# Fitting a minibinder to the RPS4 TIR domain

The binder covers a surface where a strand, several loops and flanking helices meet, mixing nonpolar side chains with charged ones and exposed backbone. This surface belongs to the TIR domain of the disease resistance protein RPS4 from Arabidopsis thaliana.

Target sequence: PQHQVFINFRGADLRRRFVSHLVTALKLNNINVFIDDYEDRGQPLDVLLKRIEESKIVLAIFSGNYTESVWCVRELEKIKDCTDEGTLVAIPIFYKLEPSTVRDLKGKFGDRFRSMAKGDERKKKWKEAFNLIPNIMGITIDKKSVESEKVNEIVKAVKTAL

Starting binder, 86 residues: MEEEIKEQKKKLKDILKNSKKYDSIIANIPADAKPDALLTVRALKIGEEEPIEVKVPASILIEELSKKFGKKFSKKKISQSAIFNN

Structure prediction before any mutation:
Amino acid sequence: PQHQVFINFRGADLRRRFVSHLVTALKLNNINVFIDDYEDRGQPLDVLLKRIEESKIVLAIFSGNYTESVWCVRELEKIKDCTDEGTLVAIPIFYKLEPSTVRDLKGKFGDRFRSMAKGDERKKKWKEAFNLIPNIMGITIDKKSVESEKVNEIVKAVKTAL
Amino acid sequence: MEEEIKEQKKKLKDILKNSKKYDSIIANIPADAKPDALLTVRALKIGEEEPIEVKVPASILIEELSKKFGKKFSKKKISQSAIFNN
């Protein structure tokens, strides 16, 4: 595959702001990045899952609305499968969320997940995927963070993993 | 081979003891890794461009991470990457 990093995320505002700066920084460091372009109608889910399989690194960006997307959560399921097999490294990024909120499906983040997953037989497997995020893992961005410094921190983590 | 593993273990212990000198320390631990499977730890020292690489048996990596992180690092949750920044 031609890309080294897959970015798993949700939200047009996130795409145009934080994620765009992250992609630029990765490219400036000669890191090939895959990001689905919803403005060109995006790609089918099975293609996205294949792109994850082909990746060395996945950046999973958890934001408030992440769990509203069944596609993001199915991608997360695939990311977990690949990390279990040892074929890729997943780096969680907690965008204005605490790691424990994501891990334990707390608050509005969890409510959105439960609403999305209502009646879905995969719900238990998805809950396990969130719960297996280790406490010492990931990069947290809160409202006091300087986002450019956090982008640099992510680029350094990607360089370490490559 | 035993000599190389002892050297790699020493490097790992040094990296973990001096973790504040590193921008990132990353390891991927597969869920089904056998105790003797060689796993790669990569660490990027502050100010350096290239990470250093350490290869140790899974049993050693799990033991050393458990010593460093205690209750935060559970054997039942080891099927994932470990990343920490200072």

Nothing here is measured: every structure and outcome is a prediction. Each trial edits the running best, initially the starting design, and is compared with it.

## Strands and loops along the interface

What happens when the binder takes R to F at position 42, in strand 2, and F to Y at position 69, in helix 2? Predicted affinity decreases sharply. Binder R42 lies against target T160 and hydrogen-bonds to the backbone of T160 and L162, which phenylalanine's side chain cannot do. Tyrosine adds a hydroxyl where binder F69 meets nonpolar target I136. Either could matter, but the variant has no reliable pose to inspect.

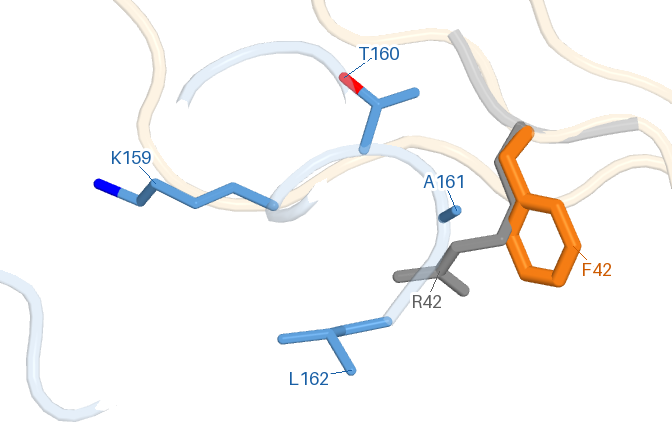
R to F at position 42 near target T160 and L162, with the old side chain gray, the new orange and target residues blue. Here and below, any dashes link polar atoms that lie close in one sampled model; the text counts only contacts that most of the models share.

How about D to W at position 23, L to Q at 44 and K to S at 77? Predicted affinity decreases, and the binder's placement becomes uncertain. In strand 1, D23 forms a salt bridge with target K156, while L44 in strand 2 rests on target K156 and T160. Loop residue K77 touches target L132. Losing the charge pair or nonpolar contact is a plausible cost.

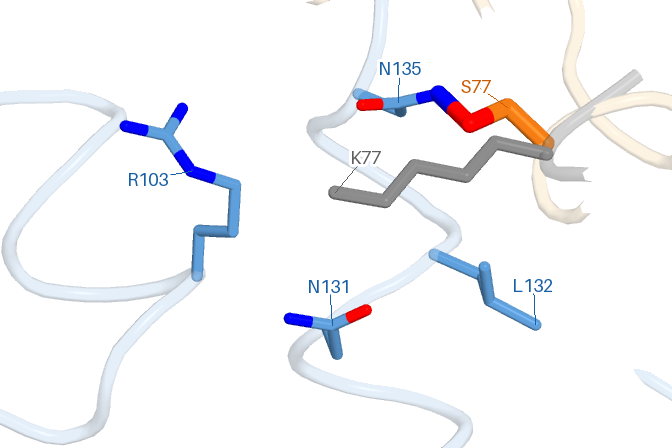
K to S at position 77, near target L132 and N135.

What follows from E to I at position 49, in a loop, and F to H at 84, in strand 4? A large decrease in predicted affinity, with no dependable pose. Isoleucine cannot keep binder E49's salt bridge to target K159, and histidine is more polar than binder F84, which grazes target I136. Their effects cannot be separated.

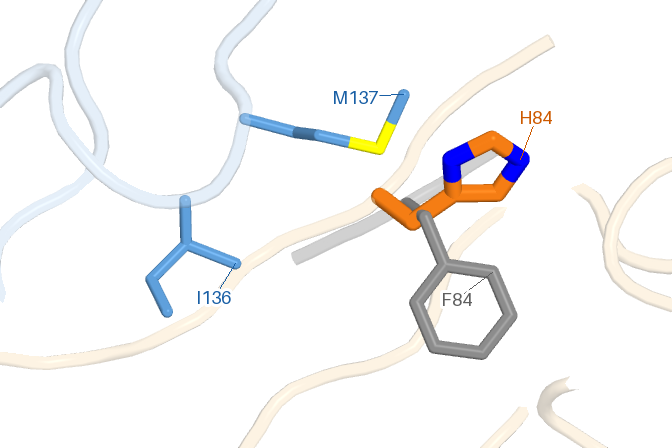
F to H at position 84, near target I136 and M137.

How do the loops respond to P to T at position 51 and K to W at 77? Predicted affinity decreases. The edits replace a rigid ring against target T160 and a flexible chain against target L132. The new contacts are too uncertain to explain the result.

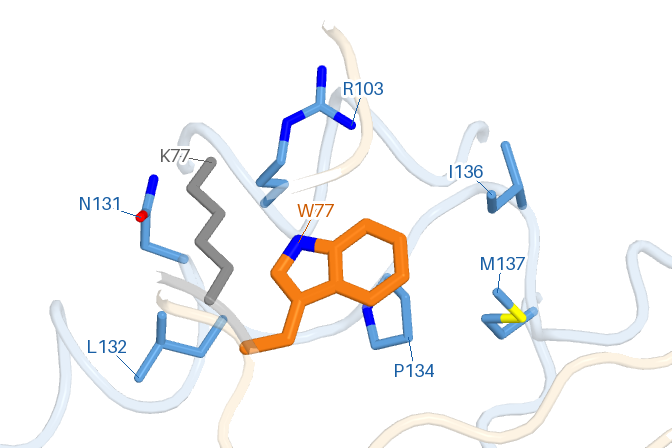
K to W at position 77, near target L132 and P134.

And L to I at position 44 with S to Y at 81? Here predicted affinity decreases steeply, and no clear pose emerges. Binder S81, in strand 4, hydrogen-bonds to the backbone of target A90, where tyrosine may be too bulky. Isoleucine also changes the shape offered to target K156 and T160.

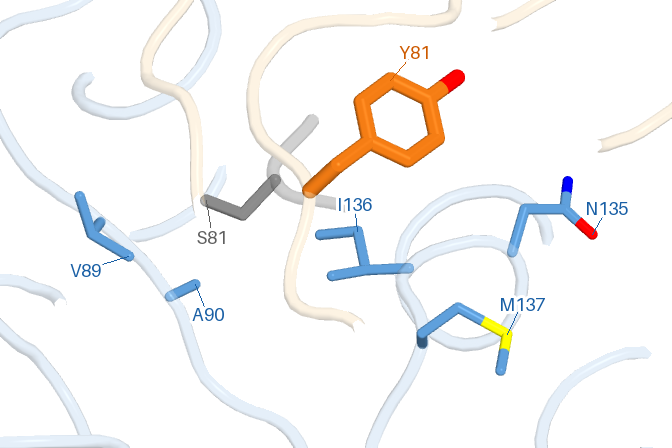
S to Y at position 81, near target V89 and A90.

What comes of K to A at position 76 and K to R at 77? Predicted affinity decreases. Binder loop residue K76 has no lasting target contact, and arginine keeps the positive charge at the position beside target L132. With the variant's placement unresolved, the contacts offer no explanation.

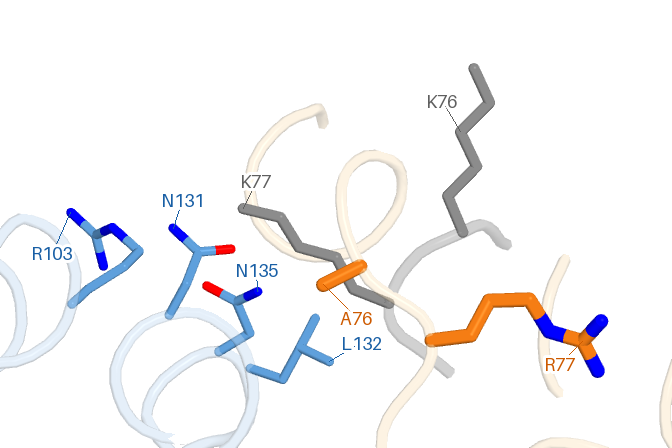
K to A at position 76 and K to R at 77, near target N131 and L132.

Does anything change with K to E at position 72 and K to L at 77? Predicted affinity decreases, and the pose is uncertain. These binder loop lysines lean on target I136 and L132, respectively. Glutamate reverses a charge and leucine removes one, so either electrostatics or fit could be responsible.

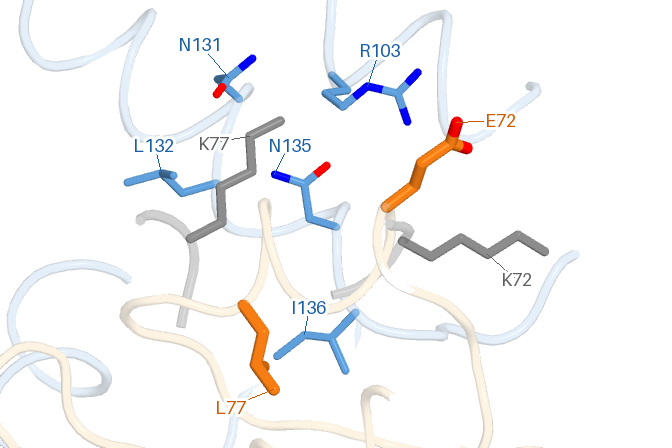
K to E at position 72 and K to L at 77, near target L132 and I136.

What about R to K at position 42, E to I at 49 and K to Y at 77? Together they decrease predicted affinity and leave no trustworthy pose. Lysine keeps arginine's charge but lacks its forked hydrogen-bonding group, so it may serve the backbone of target T160 and L162 less well. The acidic partner of target K159 is also gone.

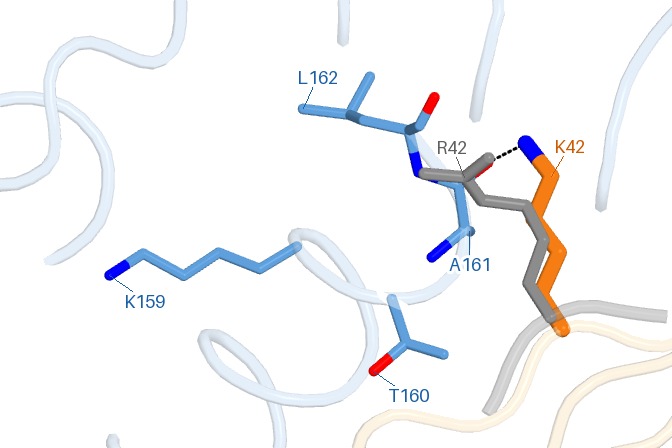
R to K at position 42, near target T160 and L162.

## Around strands 1 and 4

How does the binder fare with I to H at position 26, N to K at 28 and Q to V at 80? Predicted affinity decreases greatly. In strand 1, I26 nestles against target A157, T160 and A161, while N28 skims target T83, G86, L88 and V89. In strand 4, Q80 meets target P134. Polar histidine may suit the alanine-lined patch poorly, though no reliable pose confirms this.

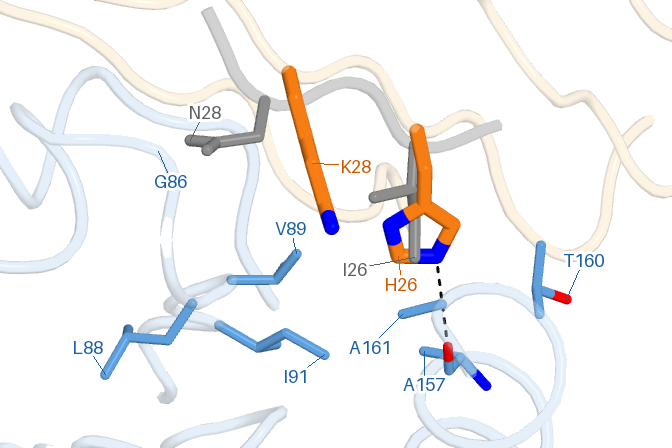
I to H at position 26 and N to K at 28, near target V89, A157 and A161.

What results from S to V at position 24, S to K at 79 and S to A at 81? Predicted affinity decreases, and the new arrangement is unclear. Binder S24 touches target T160, loop residue S79 hydrogen-bonds to target D84, and S81 bonds to target A90. Lysine complements aspartate in charge, but may be too long for serine's place.

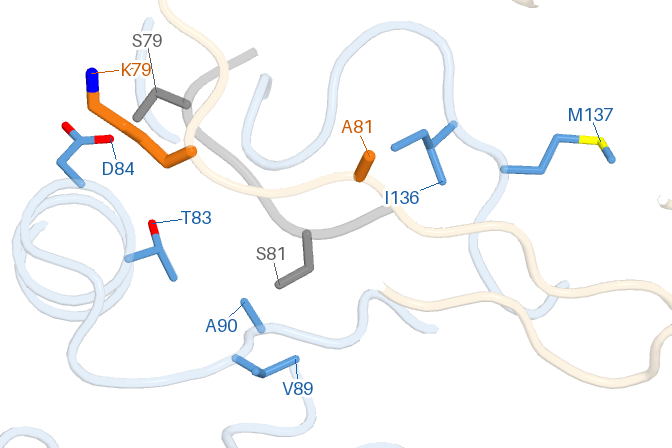
S to K at position 79 and S to A at 81, near target D84 and A90.

What if S to A at position 81 comes instead with K to E at 20, in helix 1? Predicted affinity is essentially unchanged, and the starting design remains the running best. Position 20 makes no steady contact either way. Alanine gives up serine's hydrogen bond and only brushes target I136, but the pose shifts: binder Q80 now bonds to the backbone of target A90 and touches V89, and binder F84 meets target M137. These gains may offset the lost contacts of binder I26, K72 and I83 with target A157, I136 and I91, respectively.

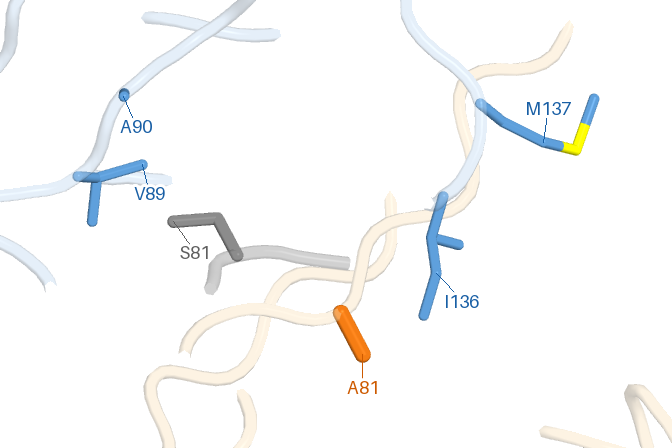
S to A at position 81, near target A90 and I136.

And if S to A at position 81 joins S to V at 24 and A to L at 82? Predicted affinity increases, making this the running best. Binder V24 keeps target T160 and also reaches A157. Where binder A82 only grazed target I136, L82 rests on target I91. The pose shifts, with much the same gains and losses elsewhere as in the previous trial. That points to the larger nonpolar side chains at 24 and 82, although neither is tested alone.

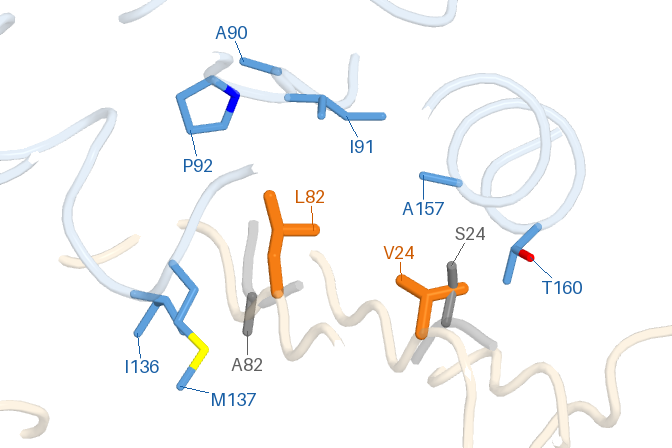
S to V at position 24 and A to L at 82, near target I91, A157 and T160.

From here, what do D to Y at position 23, K to Y at 77 and S to N at 79 bring? A decrease in predicted affinity. Binder Y23 still touches target K156, but without the salt bridge. N79 keeps serine's hydrogen bond to target D84 and loses that to T83. Binder P51 and N86 also part from target T160 and E153, respectively. These losses seem to outweigh Y77's closer contact with target L132.

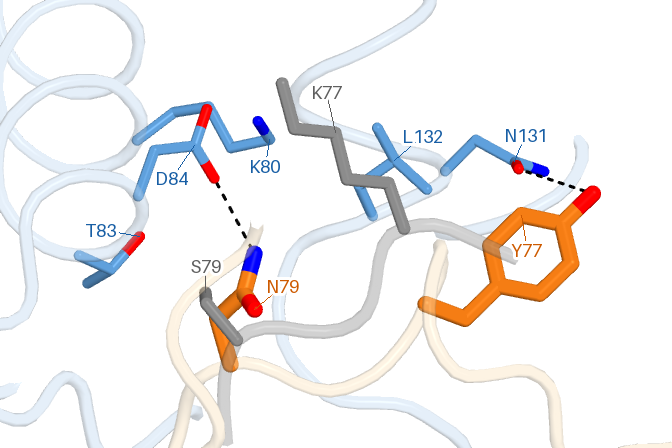
S to N at position 79 and K to Y at 77, near target T83, D84 and L132.

Where do I to R at position 26, R to M at 42 and F to V at 73 lead? Predicted affinity decreases sharply, and the binder cannot be placed reliably. In the running best, I26 covers target T160 and A161, R42 meets target T160, and loop residue F73 lies on target I136. Adding charge at a largely nonpolar patch and shrinking an aromatic contact are both plausible costs.

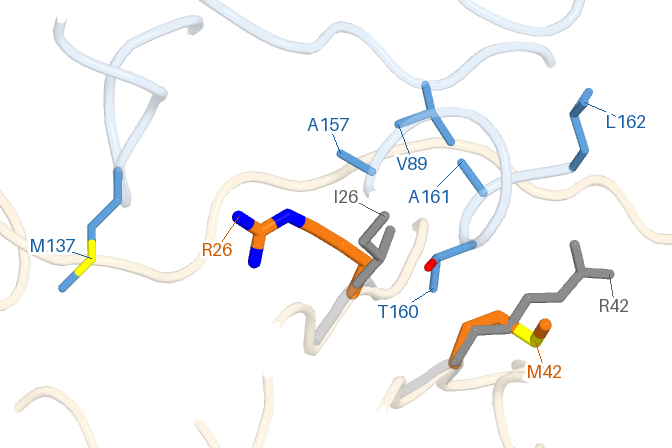
I to R at position 26 and R to M at 42, laid onto the earlier design's pose near target T160 and A161.

## The rim and outer surface

What is the effect of the loop edits A to E at position 37 and I to P at 78? Predicted affinity increases, and both join the running best. Position 37 has no steady target contact, P78 touches target N135 as isoleucine did, and binder N86 loses its hold on target E153. Proline may stiffen the loop usefully, but the contacts do not explain the gain.

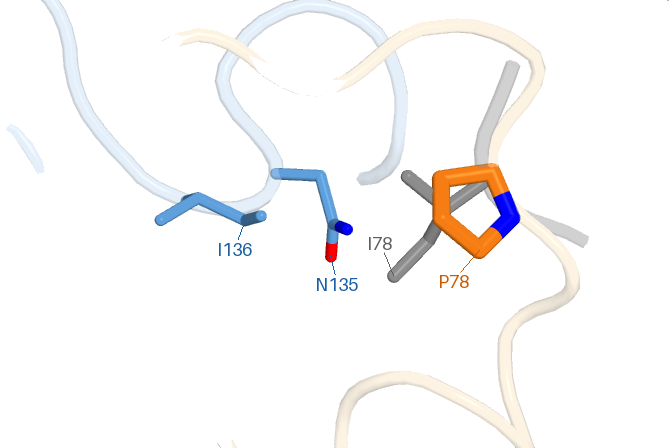
I to P at position 78, near target N135 and I136.

How about N to P at position 28 with E to K at 53, in strand 3? The pair increases predicted affinity and is carried forward. Binder N28 skims target G86, L88 and V89, whereas proline skims only V89, and position 53 makes no lasting contact. Binder R42 gains contact with target A161, so the benefit may be indirect.

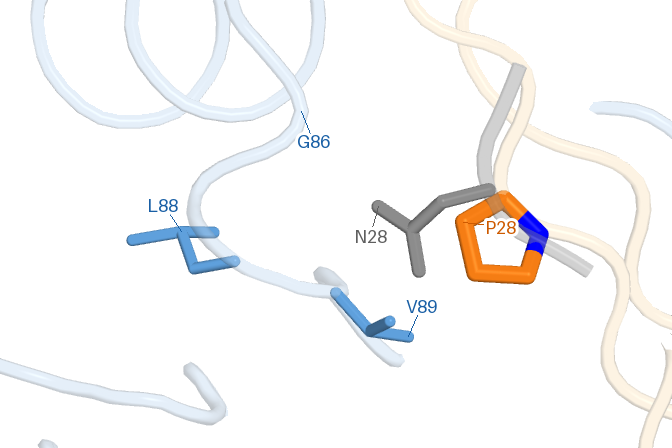
N to P at position 28, near target G86, L88 and V89.

What happens with D to K at position 32, I to K at 46 and K to E at 55? Predicted affinity holds about level, so the running best stands. Loop position 32 grazes target D84 with either charge, while 46, in a loop, and 55, in strand 3, never engage steadily. Binder F84 gains target I91 and A157 as binder I83 loses target M137, perhaps an even trade.

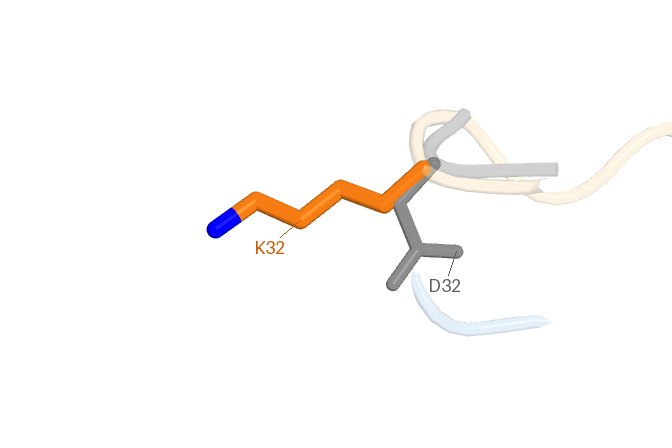
D to K at position 32, with no target residue near enough to draw.

How do the binder's helices take E to K at position 3 and S to L at 66? Predicted affinity decreases. Neither position holds a target contact before or after. Binder I83 loses target M137, but how the edits cause this is unclear.

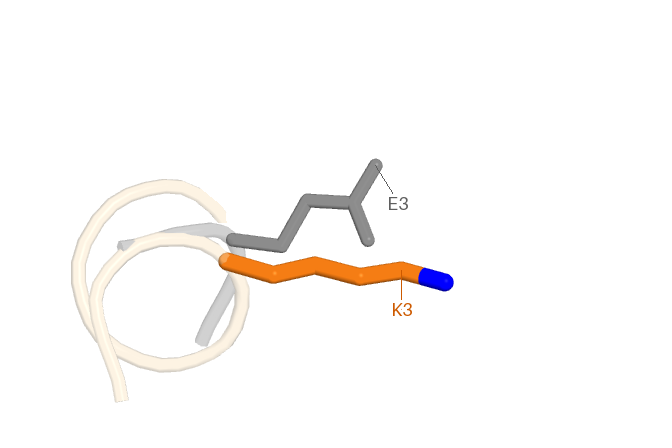
E to K at position 3, with no target residue near enough to draw.

## The whole interface

The overall best carries S to V at position 24, N to P at 28, A to E at 37, E to K at 53, I to P at 78, S to A at 81 and A to L at 82. Its interface is modelled with confidence, and its predicted affinity is far above the start's.

Final sequence: MEEEIKEQKKKLKDILKNSKKYDVIIAPIPADAKPDELLTVRALKIGEEEPIKVKVPASILIEELSKKFGKKFSKKKPSQALIFNN

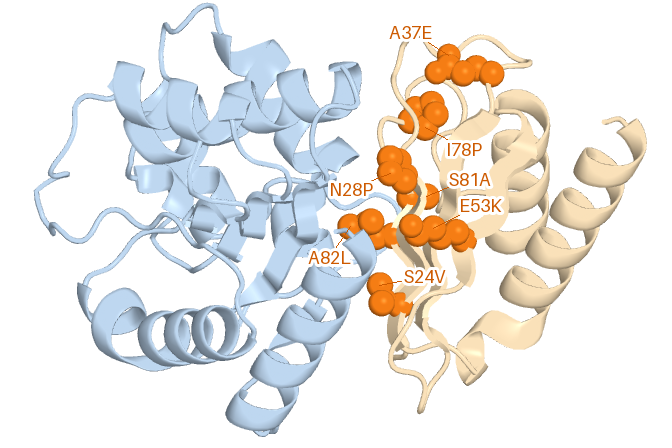
The final complex, with the target pale blue, the binder pale orange and side chains that differ from the start as orange spheres.

So what does this target want? The predictions favor nonpolar side chains on strands 1 and 4. Binder V24 and I26 cover the target helix around A157, T160 and A161, while binder L82, I83 and F84 cover target I91 and M137 to I139. Aromatic binder F69 and F73 lie on target I136.

Around these, the favored design keeps acidic D23 and nonpolar L44 at target K156, and R42 and P51 against target T160. Small, polar binder S79 hydrogen-bonds to target T83, and binder Q80 and A31 bond to the backbone of target A90 and D84, respectively. Position 81 stays small, and prolines suit 28 and 78.

The predictions argue against polar or charged replacements at binder position 26, bulk at 81, longer side chains at 79, and replacing D23, R42, E49 or K77. Each of those edits comes with others, so these cautions remain inferences.